# Antibody Fv designs against a DUF255 domain-containing protein

The target was the DUF255 domain-containing protein from Pedobacter frigiditerrae.

Target sequence: MKYLLIVMLMISSLSSKAQKIYSFNQLDSLQNIEKKNIIVFVSASWCNYCKAMDETVFKEPAIIKLLDQQYYFVELNAEDQTPIVYQNHKFSFNPSLGFHEMAIILANKQKLTFPSIYILTNANEILYQHKGFIKATNLFKVLNNIKY

Starting Fv, numbered sequentially along each chain: VH: DVQLQESGPSLVKPSQTLSLTCSVTGDSIGSNTWSWIRKFPGNRLEYMGYVNDDDETHYNPSLKSRISITRDTSKNQYYLDLNSVTTEDTATYYCANTNSFYWGQGTLVTVSA VL: DIVLTQSPATLSVTPGNSVSLSCRASQSIFIAKHWYQQKSHESPRLLIKATKVLASGIPSRFSGSGSGTDFTLSINSVETEDFGMYFCQQDFYLFDTFGGGTKLEIK

Co-folded model of the target and the binder:
């Protein structure tokens, strides 16, 4: 009893600092369990501002807590060649454009810029988009003020 | 509220250039993506193309050598030029932002000698 | 190329009855199916966005459903103001495609 309680406290402390990251492949099942808005962080491997957001903005405890409570957080590398199955459709890398179809679709005929943030409803309606780096304080305001 | 309004000639002769203007109020065309769509007699809709927030354009392949979409952010207007028209280009032309679901009222353009 | 095929081309209905309009995509694509109503000499009016989300100000007798290649607009208890053209739209990828339309008319 005592050792189990101590272990549970230590596990809880460690796990509370990690940002949970989902993939589009998981969202259909997750939305059947609990409907939440989706936040997509679109990045590229060469993007220094994307790395900066990963190391600062998405490490901020207030952001982690808000995302964990109210969103499914998805990271999408726009140059990932792995197919995504989502909403009964297979999305593939587009070799002529050099990006994954999912990233192109999210840009919705606009210039694809890295990093980018998209907030979607569980029906994939775009509620918010931001091109470029966004500071943690500004992202927190956006996430906290989104109405469904 | 966002409003889109088409303006231009209602009659164009074959081989001429069809030129239309879309005037936008309630939003800046310097952001977002702005499209032209036409409806033929018989109710078929055709997406013609767009100009986006970085002046990038993409045109329906069926029109690619004849179409030009441009914008003037200082006037909050964007434009359609369709070269070398034929009677098959007779249609109602709409300016639209289908990302935000805004449509103009449409303007009928007849191509006739 | 993605082709949207709407059926039937014309649907005759007595007011008060319910109808379903079909839109079929040539490929299994899903993300952004929309439904529009268009009456004579008017611009298209958004009814349903993202397959099933009712647009603001649209009566609840309209609903959307579908998956894969098959999508449906349903009108429960058709009213006289519902007669007109209905278009499905797909805004996948680099530009939009539209179905050929269904004319809803009084029987």
């Amino acid at each position: 009893m005592k050792y189990l309680l101590i272990v549970m406290l230590m596990i809880s402390s460690l796990s509370s600092k990690a940002q949970k990251i989902y993939s589009f492949n998981q969202l259909d099942s997750l939305q059947n369990i609990e409907k939440k808005n989706i936040i997509v962080f679109v990045s590229a491997s060469w993007c220094n501002y994307c790395k900066a957001m990963d190391e600062t903005v998405f490490k901020e405890p207030a952001i982690i807590k808000l995302l964990d409570q109210q969103y499914y957080f998805v990271e999408l590398n726009a140059e990932d060649q792995t197919p995504i199955v989502y909403q009964n459709h297979k999305f593939s890398f587009n070799p002529s454009l050099g990006f994954h179809e999912m990233a192109i679709i999210l840009a919705n005929k606009q210039k694809l810029t890295f990093p980018s943030i998209y907030i979607l409803t569980n029906a994939n309606e775009i509620l918010y988009q931001h091109k470029g780096f966004i500071k943690a304080t500004n992202l927190f305001k956006v996430l906290n003020n989104i109405k469904y | 509220d966002v409003q889109l309004q088409e303006s231009g000639p209602s009659l164009v002769k074959p081989s001429q250039t069809l030129s239309l203007t879309c005037s936008v109020t309630g939003d800046s065309i310097g952001s977002n993506t702005w499209s032209w769509i036409r409806k033929f007699p018989g109710n078929r809709l055709e997406y013609m193309g767009y100009v986006n927030d970085d002046d990038e354009t993409h045109y329906n392949p069926s029109l690619k050598s004849r179409i030009s979409i441009t914008r003037d952010t200082s006037k909050n207007q964007y434009y359609l030029d369709l070269n070398s028209v034929t009677t098959e280009d007779t249609a109602t032309y709409y300016c639209a932002n289908t990302n935000s679901f805004y449509w103009g009222q449409g303007t009928l353009v007849t191509v006739s000698a | 190329d993605i082709v949207l095929t709407q059926s039937p081309a014309t649907l005759s209905v007595t007011p008060g009855n319910s109808v379903s309009l079909s839109c079929r995509a040539s490929q299994s694509i899903f993300i952004a199916k929309h439904w529009y109503q268009q009456k004579s000499h008017e611009s298209p009016r958004l009814l349903i966005k993202a397959t099933k989300v009712l647009a603001s100000g649209i009566p609840s007798r309209f609903s959307g459903s579908g998956s894969g290649t098959d999508f449906t607009l349903s009108i429960n208890s058709v009213e006289t103001e519902d007669f007109g053209m209905y278009f499905c739209q797909q805004d996948f990828y680099l530009f939009d495609t539209f179905g050929g339309g269904t004319k809803l008319e009084i029987k």

All structures and outcomes here were computed rather than measured, and real binding may differ.

## Heavy-chain loops at target Asn108 to Lys111

Design 1 carried heavy-chain p.Asn52Ser. The original CDR-H2 asparagine hydrogen-bonded to the backbone of target Lys109 and rested against Gln110. The mutant was predicted to underperform the parent sequence and was dropped. It could not be placed reliably on the target, but serine may have been too short to make the same bond.

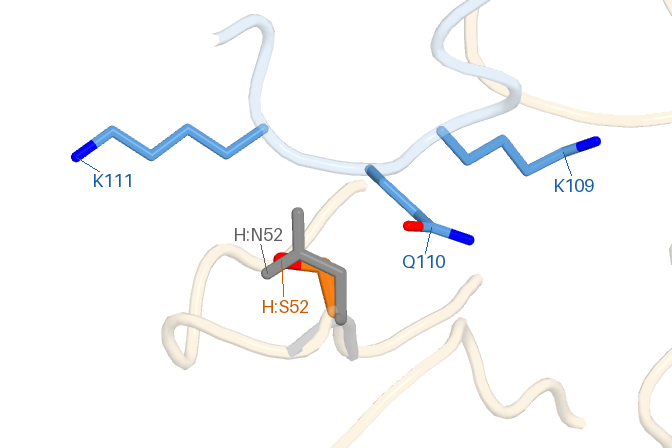
Heavy-chain p.Asn52Ser overlaid on the parent pose near target Lys109, Gln110 and Lys111, with the old side chain gray, the new one orange and target residues blue. Each close-up shows one of several predicted models, with close polar atoms joined by dashes; only those that persist from model to model count as bonds in the text.

Design 2 combined heavy-chain p.Tyr50Gly with light-chain p.Phe30Val. The tyrosine had lain against target Lys109, and the phenylalanine against target Gln87. With these mutations, the binder was expected to hold the target less firmly, and neither was kept. No dependable pose emerged. Losing either aromatic ring could have cost useful packing.

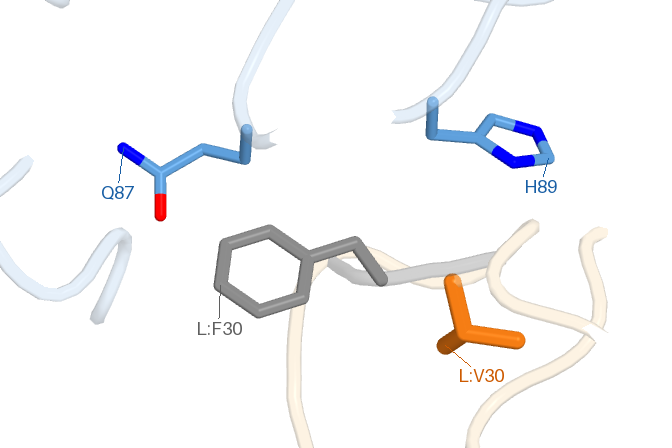
Light-chain p.Phe30Val beside target Gln87 and His89.

Design 3 introduced heavy-chain p.Asn99Leu in CDR-H3, where asparagine hydrogen-bonded to both the backbone and side chain of target Asn108. Our model estimated that the mutation boosted binding, and this design became the parent sequence. Leucine only grazed target Asn108 and Gln110, while light-chain Gln27 gained a hydrogen bond to target His89. The asparagine's bonds may have barely repaid the cost of shedding water, though the local contacts did not explain the gain.

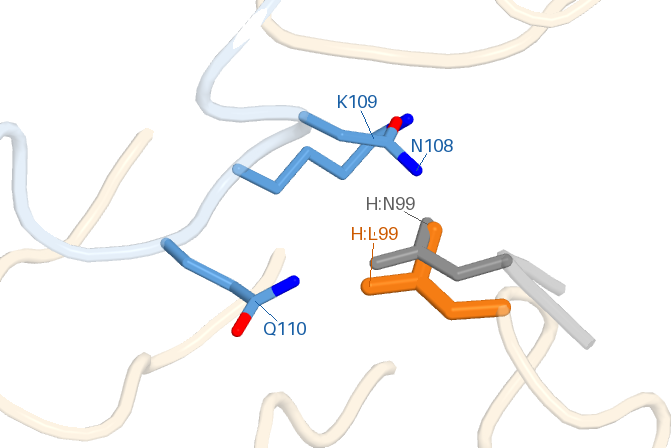
Heavy-chain p.Asn99Leu beside target Asn108, Lys109 and Gln110.

Design 4 paired heavy-chain p.Asn52Glu with light-chain p.Val53Thr. The asparagine bonded to the target Lys109 backbone, and the CDR-L2 valine brushed target Glu125. This binder was predicted to underperform the parent sequence by a wide margin and was discarded. Its placement was uncertain, leaving no contacts to interpret.

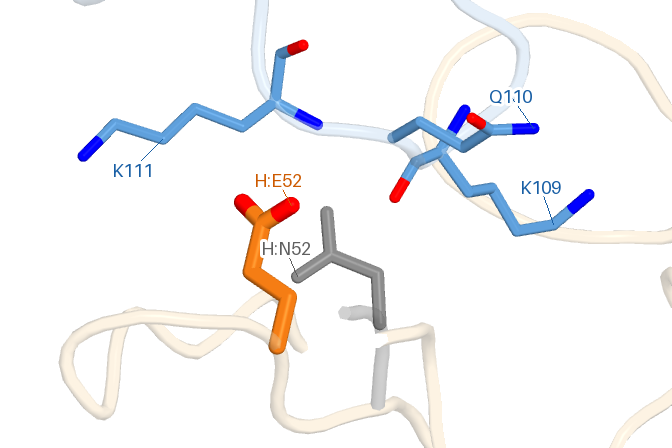
Heavy-chain p.Asn52Glu near target Lys109, Gln110 and Lys111.

Design 5 made heavy-chain p.Asn52Glu alone, replacing the same partner of the target Lys109 backbone. The modelled binder held the target far less firmly and was rejected. The pose was again unresolved, but the large loss needed no light-chain change. Unlike asparagine, a charged glutamate cannot donate a hydrogen bond to a backbone carbonyl, which was a plausible cause.

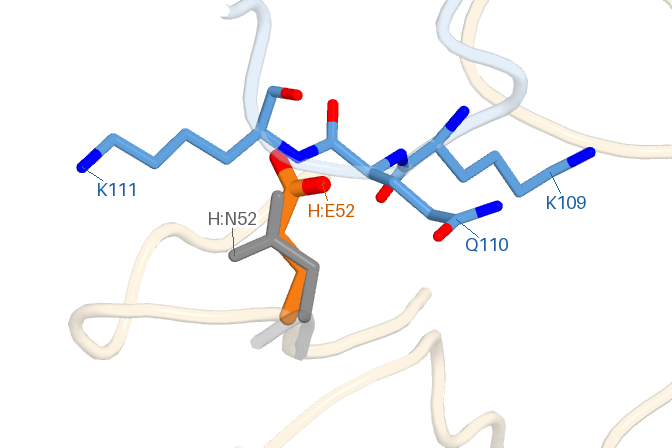
Heavy-chain p.Asn52Glu overlaid on the parent pose, with target Lys109, Gln110 and Lys111.

## Both chains across target His89, Ile105 and Lys109

Design 6 joined heavy-chain p.Leu99Gln to light-chain p.Ile29Tyr. The leucine had skimmed target Asn108 and Gln110, and the CDR-L1 isoleucine sat against target His89. Our model estimated that binding was essentially unchanged, so the parent sequence stayed. Glutamine restored a bond to the target Asn108 backbone, and tyrosine spread across target His89, Phe91 and Ile105. Either the added contacts were worth little or the mutations offset each other.

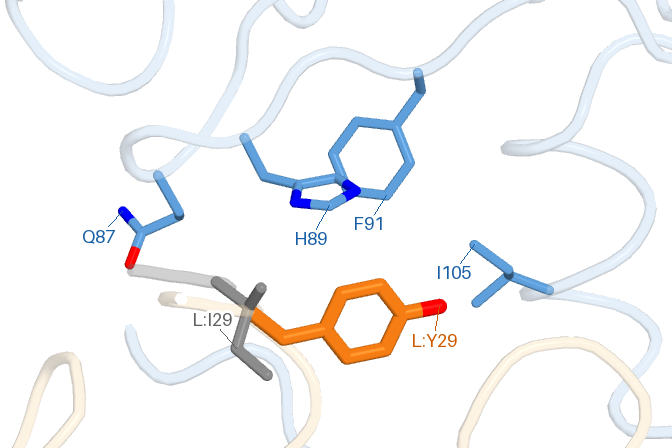
Light-chain p.Ile29Tyr among target Gln87, His89, Phe91 and Ile105.

Design 7 carried heavy-chain p.Thr33Val and light-chain p.Thr51Ala/p.Val53Thr/p.Phe95Val. Heavy-chain Thr33, in CDR-H1, bonded to the target Lys109 backbone. Light-chain Thr51 had no lasting contact, while Val53 and Phe95 lightly touched target Glu125 and Lys109, respectively. The binder was predicted to outbind the parent sequence, and all four mutations were carried forward. Heavy-chain Val33 nestled against target Lys109 and Gln110, and light-chain Leu94 gained contact with target Ile104. The new light-chain residues made little or no contact. Valine may have suited the nonpolar stems of the lysine and glutamine, but its contribution was not isolated.

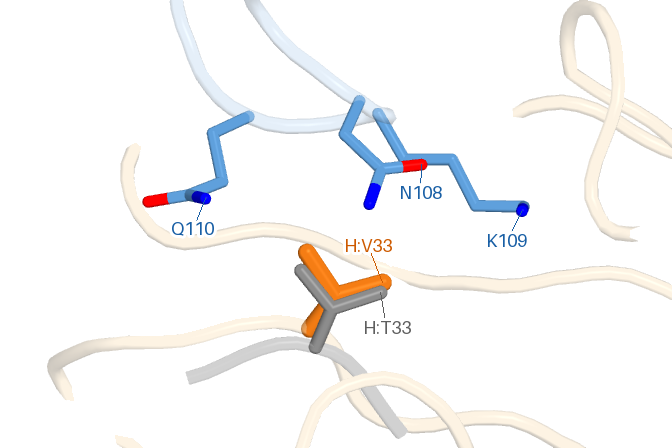
Heavy-chain p.Thr33Val beside target Asn108, Lys109 and Gln110.

Design 8 combined heavy-chain p.Leu99Ile with light-chain p.Phe30Lys/p.Ile31Val/p.Phe92Leu. The heavy-chain leucine now leaned on target Asn108 and Gln110. Light-chain Phe30 contacted target Tyr86, Phe91, Met102, Ile105 and Asn124; light-chain Phe92 met target His89, Phe91 and Ile105; and light-chain Ile31 had no stable partner. The binder was expected to hold the target about as firmly and was not adopted. In a shifted pose, light-chain Lys30 formed a salt bridge with target Glu101 and bonded to the target Lys90 backbone, while light-chain Leu92 retained only target Ile105. New polar contacts may have balanced lost aromatic packing.

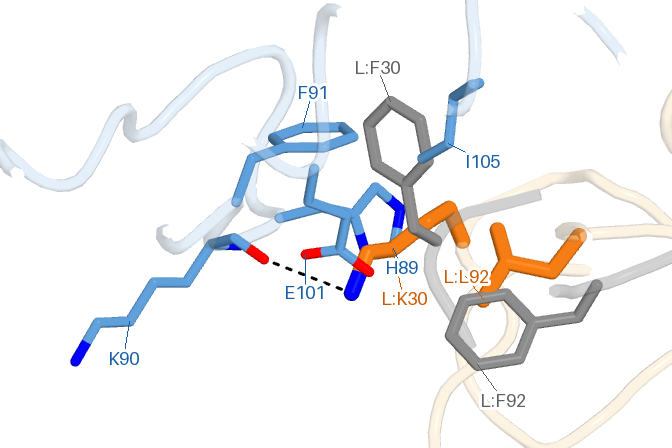
Light-chain p.Phe30Lys/p.Phe92Leu near target His89, Lys90, Phe91, Glu101 and Ile105, with the parent overlaid on the new pose.

Design 9 carried heavy-chain p.Asp54Glu and light-chain p.Asp91Glu/p.Phe92Asn/p.Leu94Ser. Heavy-chain Asp54 formed a salt bridge with target Lys111. In CDR-L3, the aspartate brushed target Asn108 and Lys109, the phenylalanine covered target His89, Phe91 and Ile105, and the leucine met target Ile104. Our model estimated that the set diminished binding, and it was dropped. Light-chain Glu91 gained a salt bridge to target Lys109, but the bridge to target Lys111 disappeared. The smaller polar residues at light-chain positions 92 and 94 also gave up hydrophobic contacts, which probably contributed.

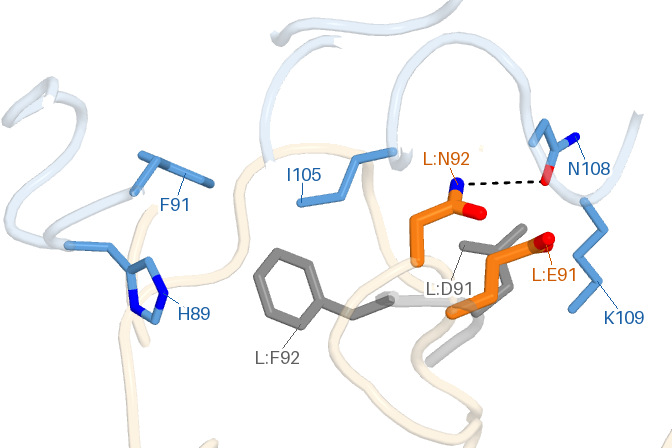
Light-chain p.Asp91Glu/p.Phe92Asn near target His89, Phe91, Ile105, Asn108 and Lys109.

Design 10 joined heavy-chain p.Asp54Glu to light-chain p.Ser28Leu/p.Leu94Tyr/p.Asp96Lys. Heavy-chain Asp54 and light-chain Asp96 formed salt bridges with target Lys111 and Lys109, respectively. The serine skimmed target Gln87 to His89, and the leucine contacted target Ile104. This binder was predicted to fall far short of the parent sequence and was discarded. No trustworthy pose was found, but placing a lysine opposite target Lys109 plausibly turned attraction into repulsion.

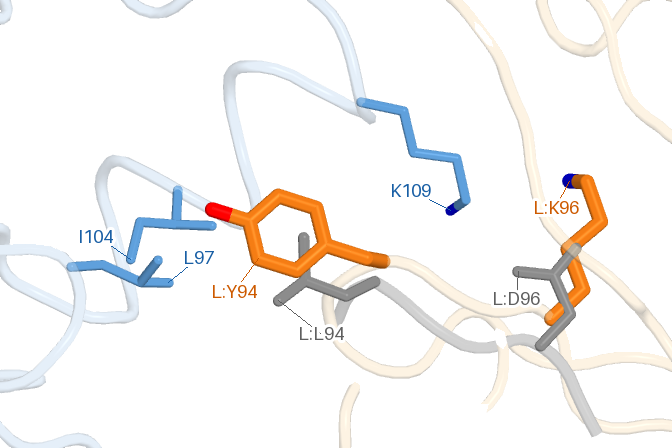
Light-chain p.Leu94Tyr/p.Asp96Lys near target Leu97, Ile104 and Lys109.

## CDR-L1 and the target loop around Glu125

Design 11 introduced light-chain p.Ile31Thr/p.Ala32Ser, replacing two residues without persistent target contacts. With these mutations, the binder was expected to hold the target more firmly, and it became the parent sequence. Light-chain Thr31 settled against target Glu125, while the serine still lacked a regular partner. Small polar side chains may have better suited this charged edge, although the two mutations were not separated.

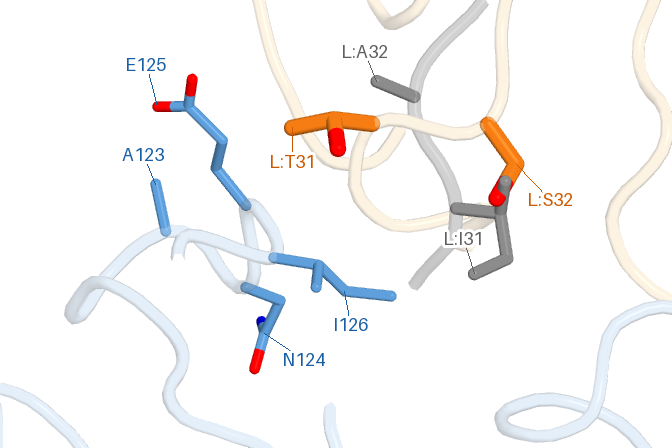
Light-chain p.Ile31Thr/p.Ala32Ser near target Ala123 to Ile126, with the parent overlaid on the new pose.

## Heavy-chain loops and CDR-L3 around target Lys109

Design 12 carried heavy-chain p.Val33Asp/p.Asp54Asn/p.Thr98Asn and light-chain p.Asp91Asn. The valine lay against target Lys109 and Gln110, and heavy-chain Asp54 paired with target Lys111. The other two residues grazed target Asn108 and Lys109. Our model estimated that the mutations greatly diminished binding, and none was kept. Heavy-chain Asn98 bonded to target Asn108, but heavy-chain Asp33 touched target Lys109 without a salt bridge, and the bridge to target Lys111 was gone. An unpaired charge and a lost ion pair could both have hurt.

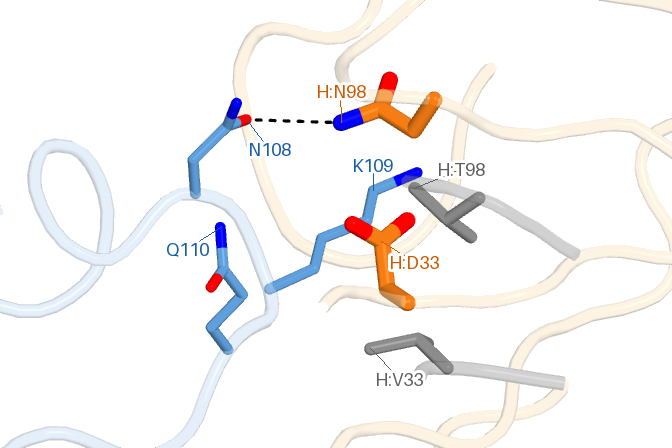
Heavy-chain p.Val33Asp/p.Thr98Asn beside target Asn108, Lys109 and Gln110.

Design 13 made heavy-chain p.Asn32Gly/p.Asn52Glu. The first asparagine had no consistent contact, and the second bonded to the target Lys109 backbone. The binder was predicted to underperform the parent sequence severely and was rejected. The pose moved, leaving glutamate only glancing contact with target Lys109 to Lys111, and heavy-chain Asp53 lost its bond to the target Lys111 backbone. This suggested that the asparagine at position 52 had helped position CDR-H2.

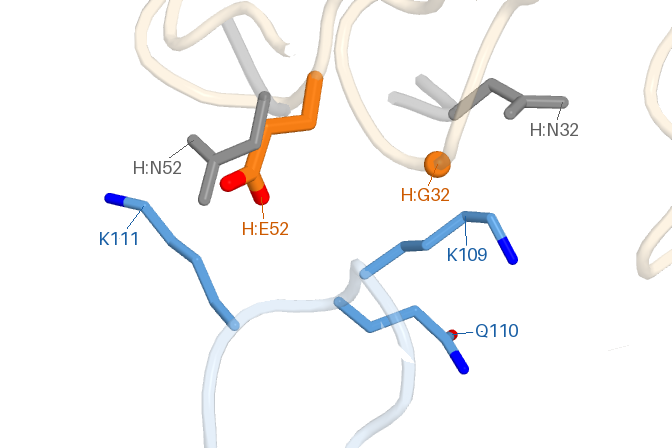
Heavy-chain p.Asn32Gly/p.Asn52Glu near target Lys109, Gln110 and Lys111.

Design 14 applied heavy-chain p.Asn52Glu alone to the current parent sequence, where the asparagine still bonded to the target Lys109 backbone. The modelled binder held the target less firmly and was dropped. The pose again shifted, and both CDR-H2 bonds to the target backbone vanished, so the glutamate appeared sufficient to unseat this loop.

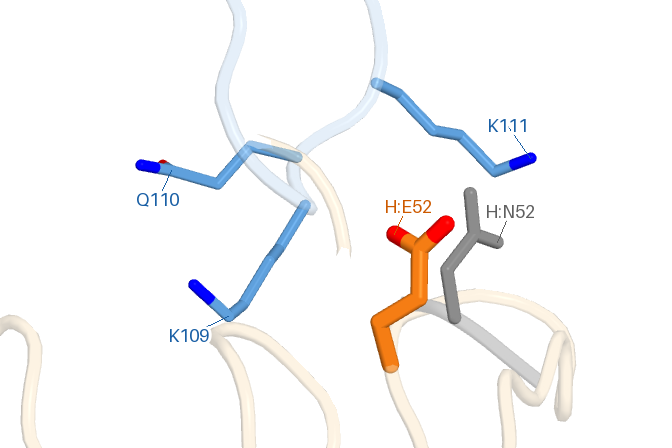
Heavy-chain p.Asn52Glu beside target Lys109, Gln110 and Lys111.

Design 15 carried light-chain p.Ser28Asp/p.Phe92Tyr/p.Tyr93Trp/p.Asp96Tyr. The serine brushed target Gln87, the phenylalanine met target Phe91 and Ile105, and the aspartate paired with target Lys109. Light-chain Tyr93 bonded to target Asn94 and lay along the target helix at Glu101, Ile104 and Ile105. Our model estimated that the set sharply diminished binding, and it was discarded. Tryptophan made broad contact, but the hydrogen bond to target Asn94 and the salt bridge to target Lys109 were lost. Extra aromatic bulk apparently could not replace them.

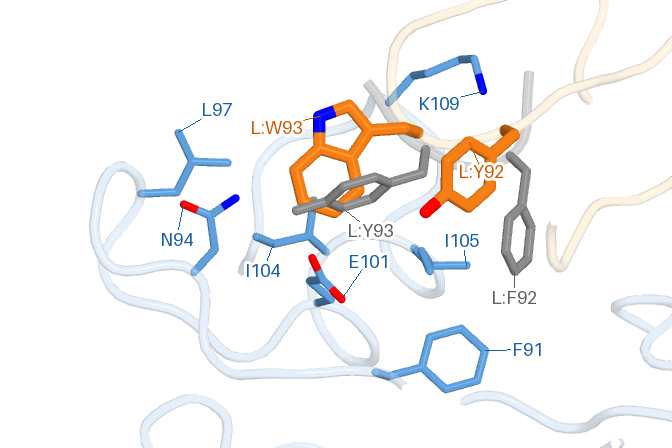
Light-chain p.Phe92Tyr/p.Tyr93Trp among target Phe91, Asn94, Leu97, Glu101, Ile104, Ile105 and Lys109.

Design 16 made heavy-chain p.Asn52Glu/p.Leu99Asn. The asparagine had bonded to the target Lys109 backbone, and the leucine rested on target Gln110. This binder was predicted to underperform the parent sequence and was not kept. Glutamate bonded to the target Lys111 backbone as heavy-chain Asp53 lost that contact, and the restored CDR-H3 asparagine recovered its bonds to target Asn108. These contacts did not explain the loss, but both residues had also been disfavored in single-mutation comparisons.

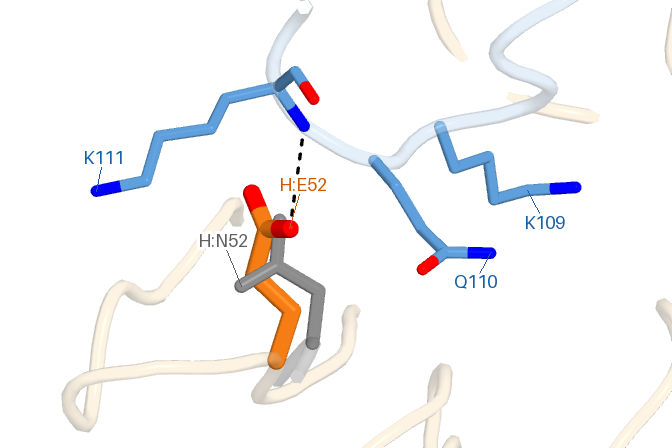
Heavy-chain p.Asn52Glu near target Lys109, Gln110 and Lys111, with the parent overlaid on the new pose.

## The whole interface

Design 11 was the best overall, with predicted binding far stronger than at the start. It carried heavy-chain p.Thr33Val/p.Asn99Leu and light-chain p.Ile31Thr/p.Ala32Ser/p.Thr51Ala/p.Val53Thr/p.Phe95Val.

Final sequence: VH: DVQLQESGPSLVKPSQTLSLTCSVTGDSIGSNVWSWIRKFPGNRLEYMGYVNDDDETHYNPSLKSRISITRDTSKNQYYLDLNSVTTEDTATYYCANTLSFYWGQGTLVTVSA VL: DIVLTQSPATLSVTPGNSVSLSCRASQSIFTSKHWYQQKSHESPRLLIKAAKTLASGIPSRFSGSGSGTDFTLSINSVETEDFGMYFCQQDFYLVDTFGGGTKLEIK

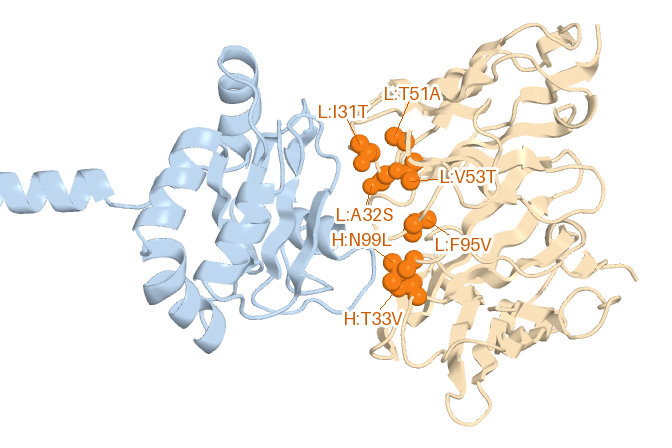
The final complex, with the target pale blue, the binder pale orange and side chains that differ from the start as orange spheres.

The predictions favored a binder that combined backbone hydrogen bonds, nonpolar packing and salt bridges along the target loop from Asn108 to Lys111. The clearest preferences, each isolated by single mutations, were asparagine at heavy-chain position 52 and leucine over asparagine at heavy-chain position 99. Combined mutations gave weaker support for heavy-chain Val33, and for heavy-chain Asp54 and light-chain Asp96 opposite target Lys111 and Lys109, respectively.

Over the target helix and its neighbors, the favored design used aromatic or hydrophobic side chains at light-chain Phe30, Phe92, Tyr93 and Leu94, although one combination tolerated lysine at 30 and leucine at 92. Near target Glu125, the small polar pair of light-chain Thr31 and Ser32 was preferred.

The predictions argued against serine or glutamate at heavy-chain position 52, and against combinations that broke either salt bridge to the loop's lysines, put small polar residues on the hydrophobic face of CDR-L3, or stripped the rings from heavy-chain Tyr50 and light-chain Phe30. Added contacts alone were no assurance of stronger predicted binding.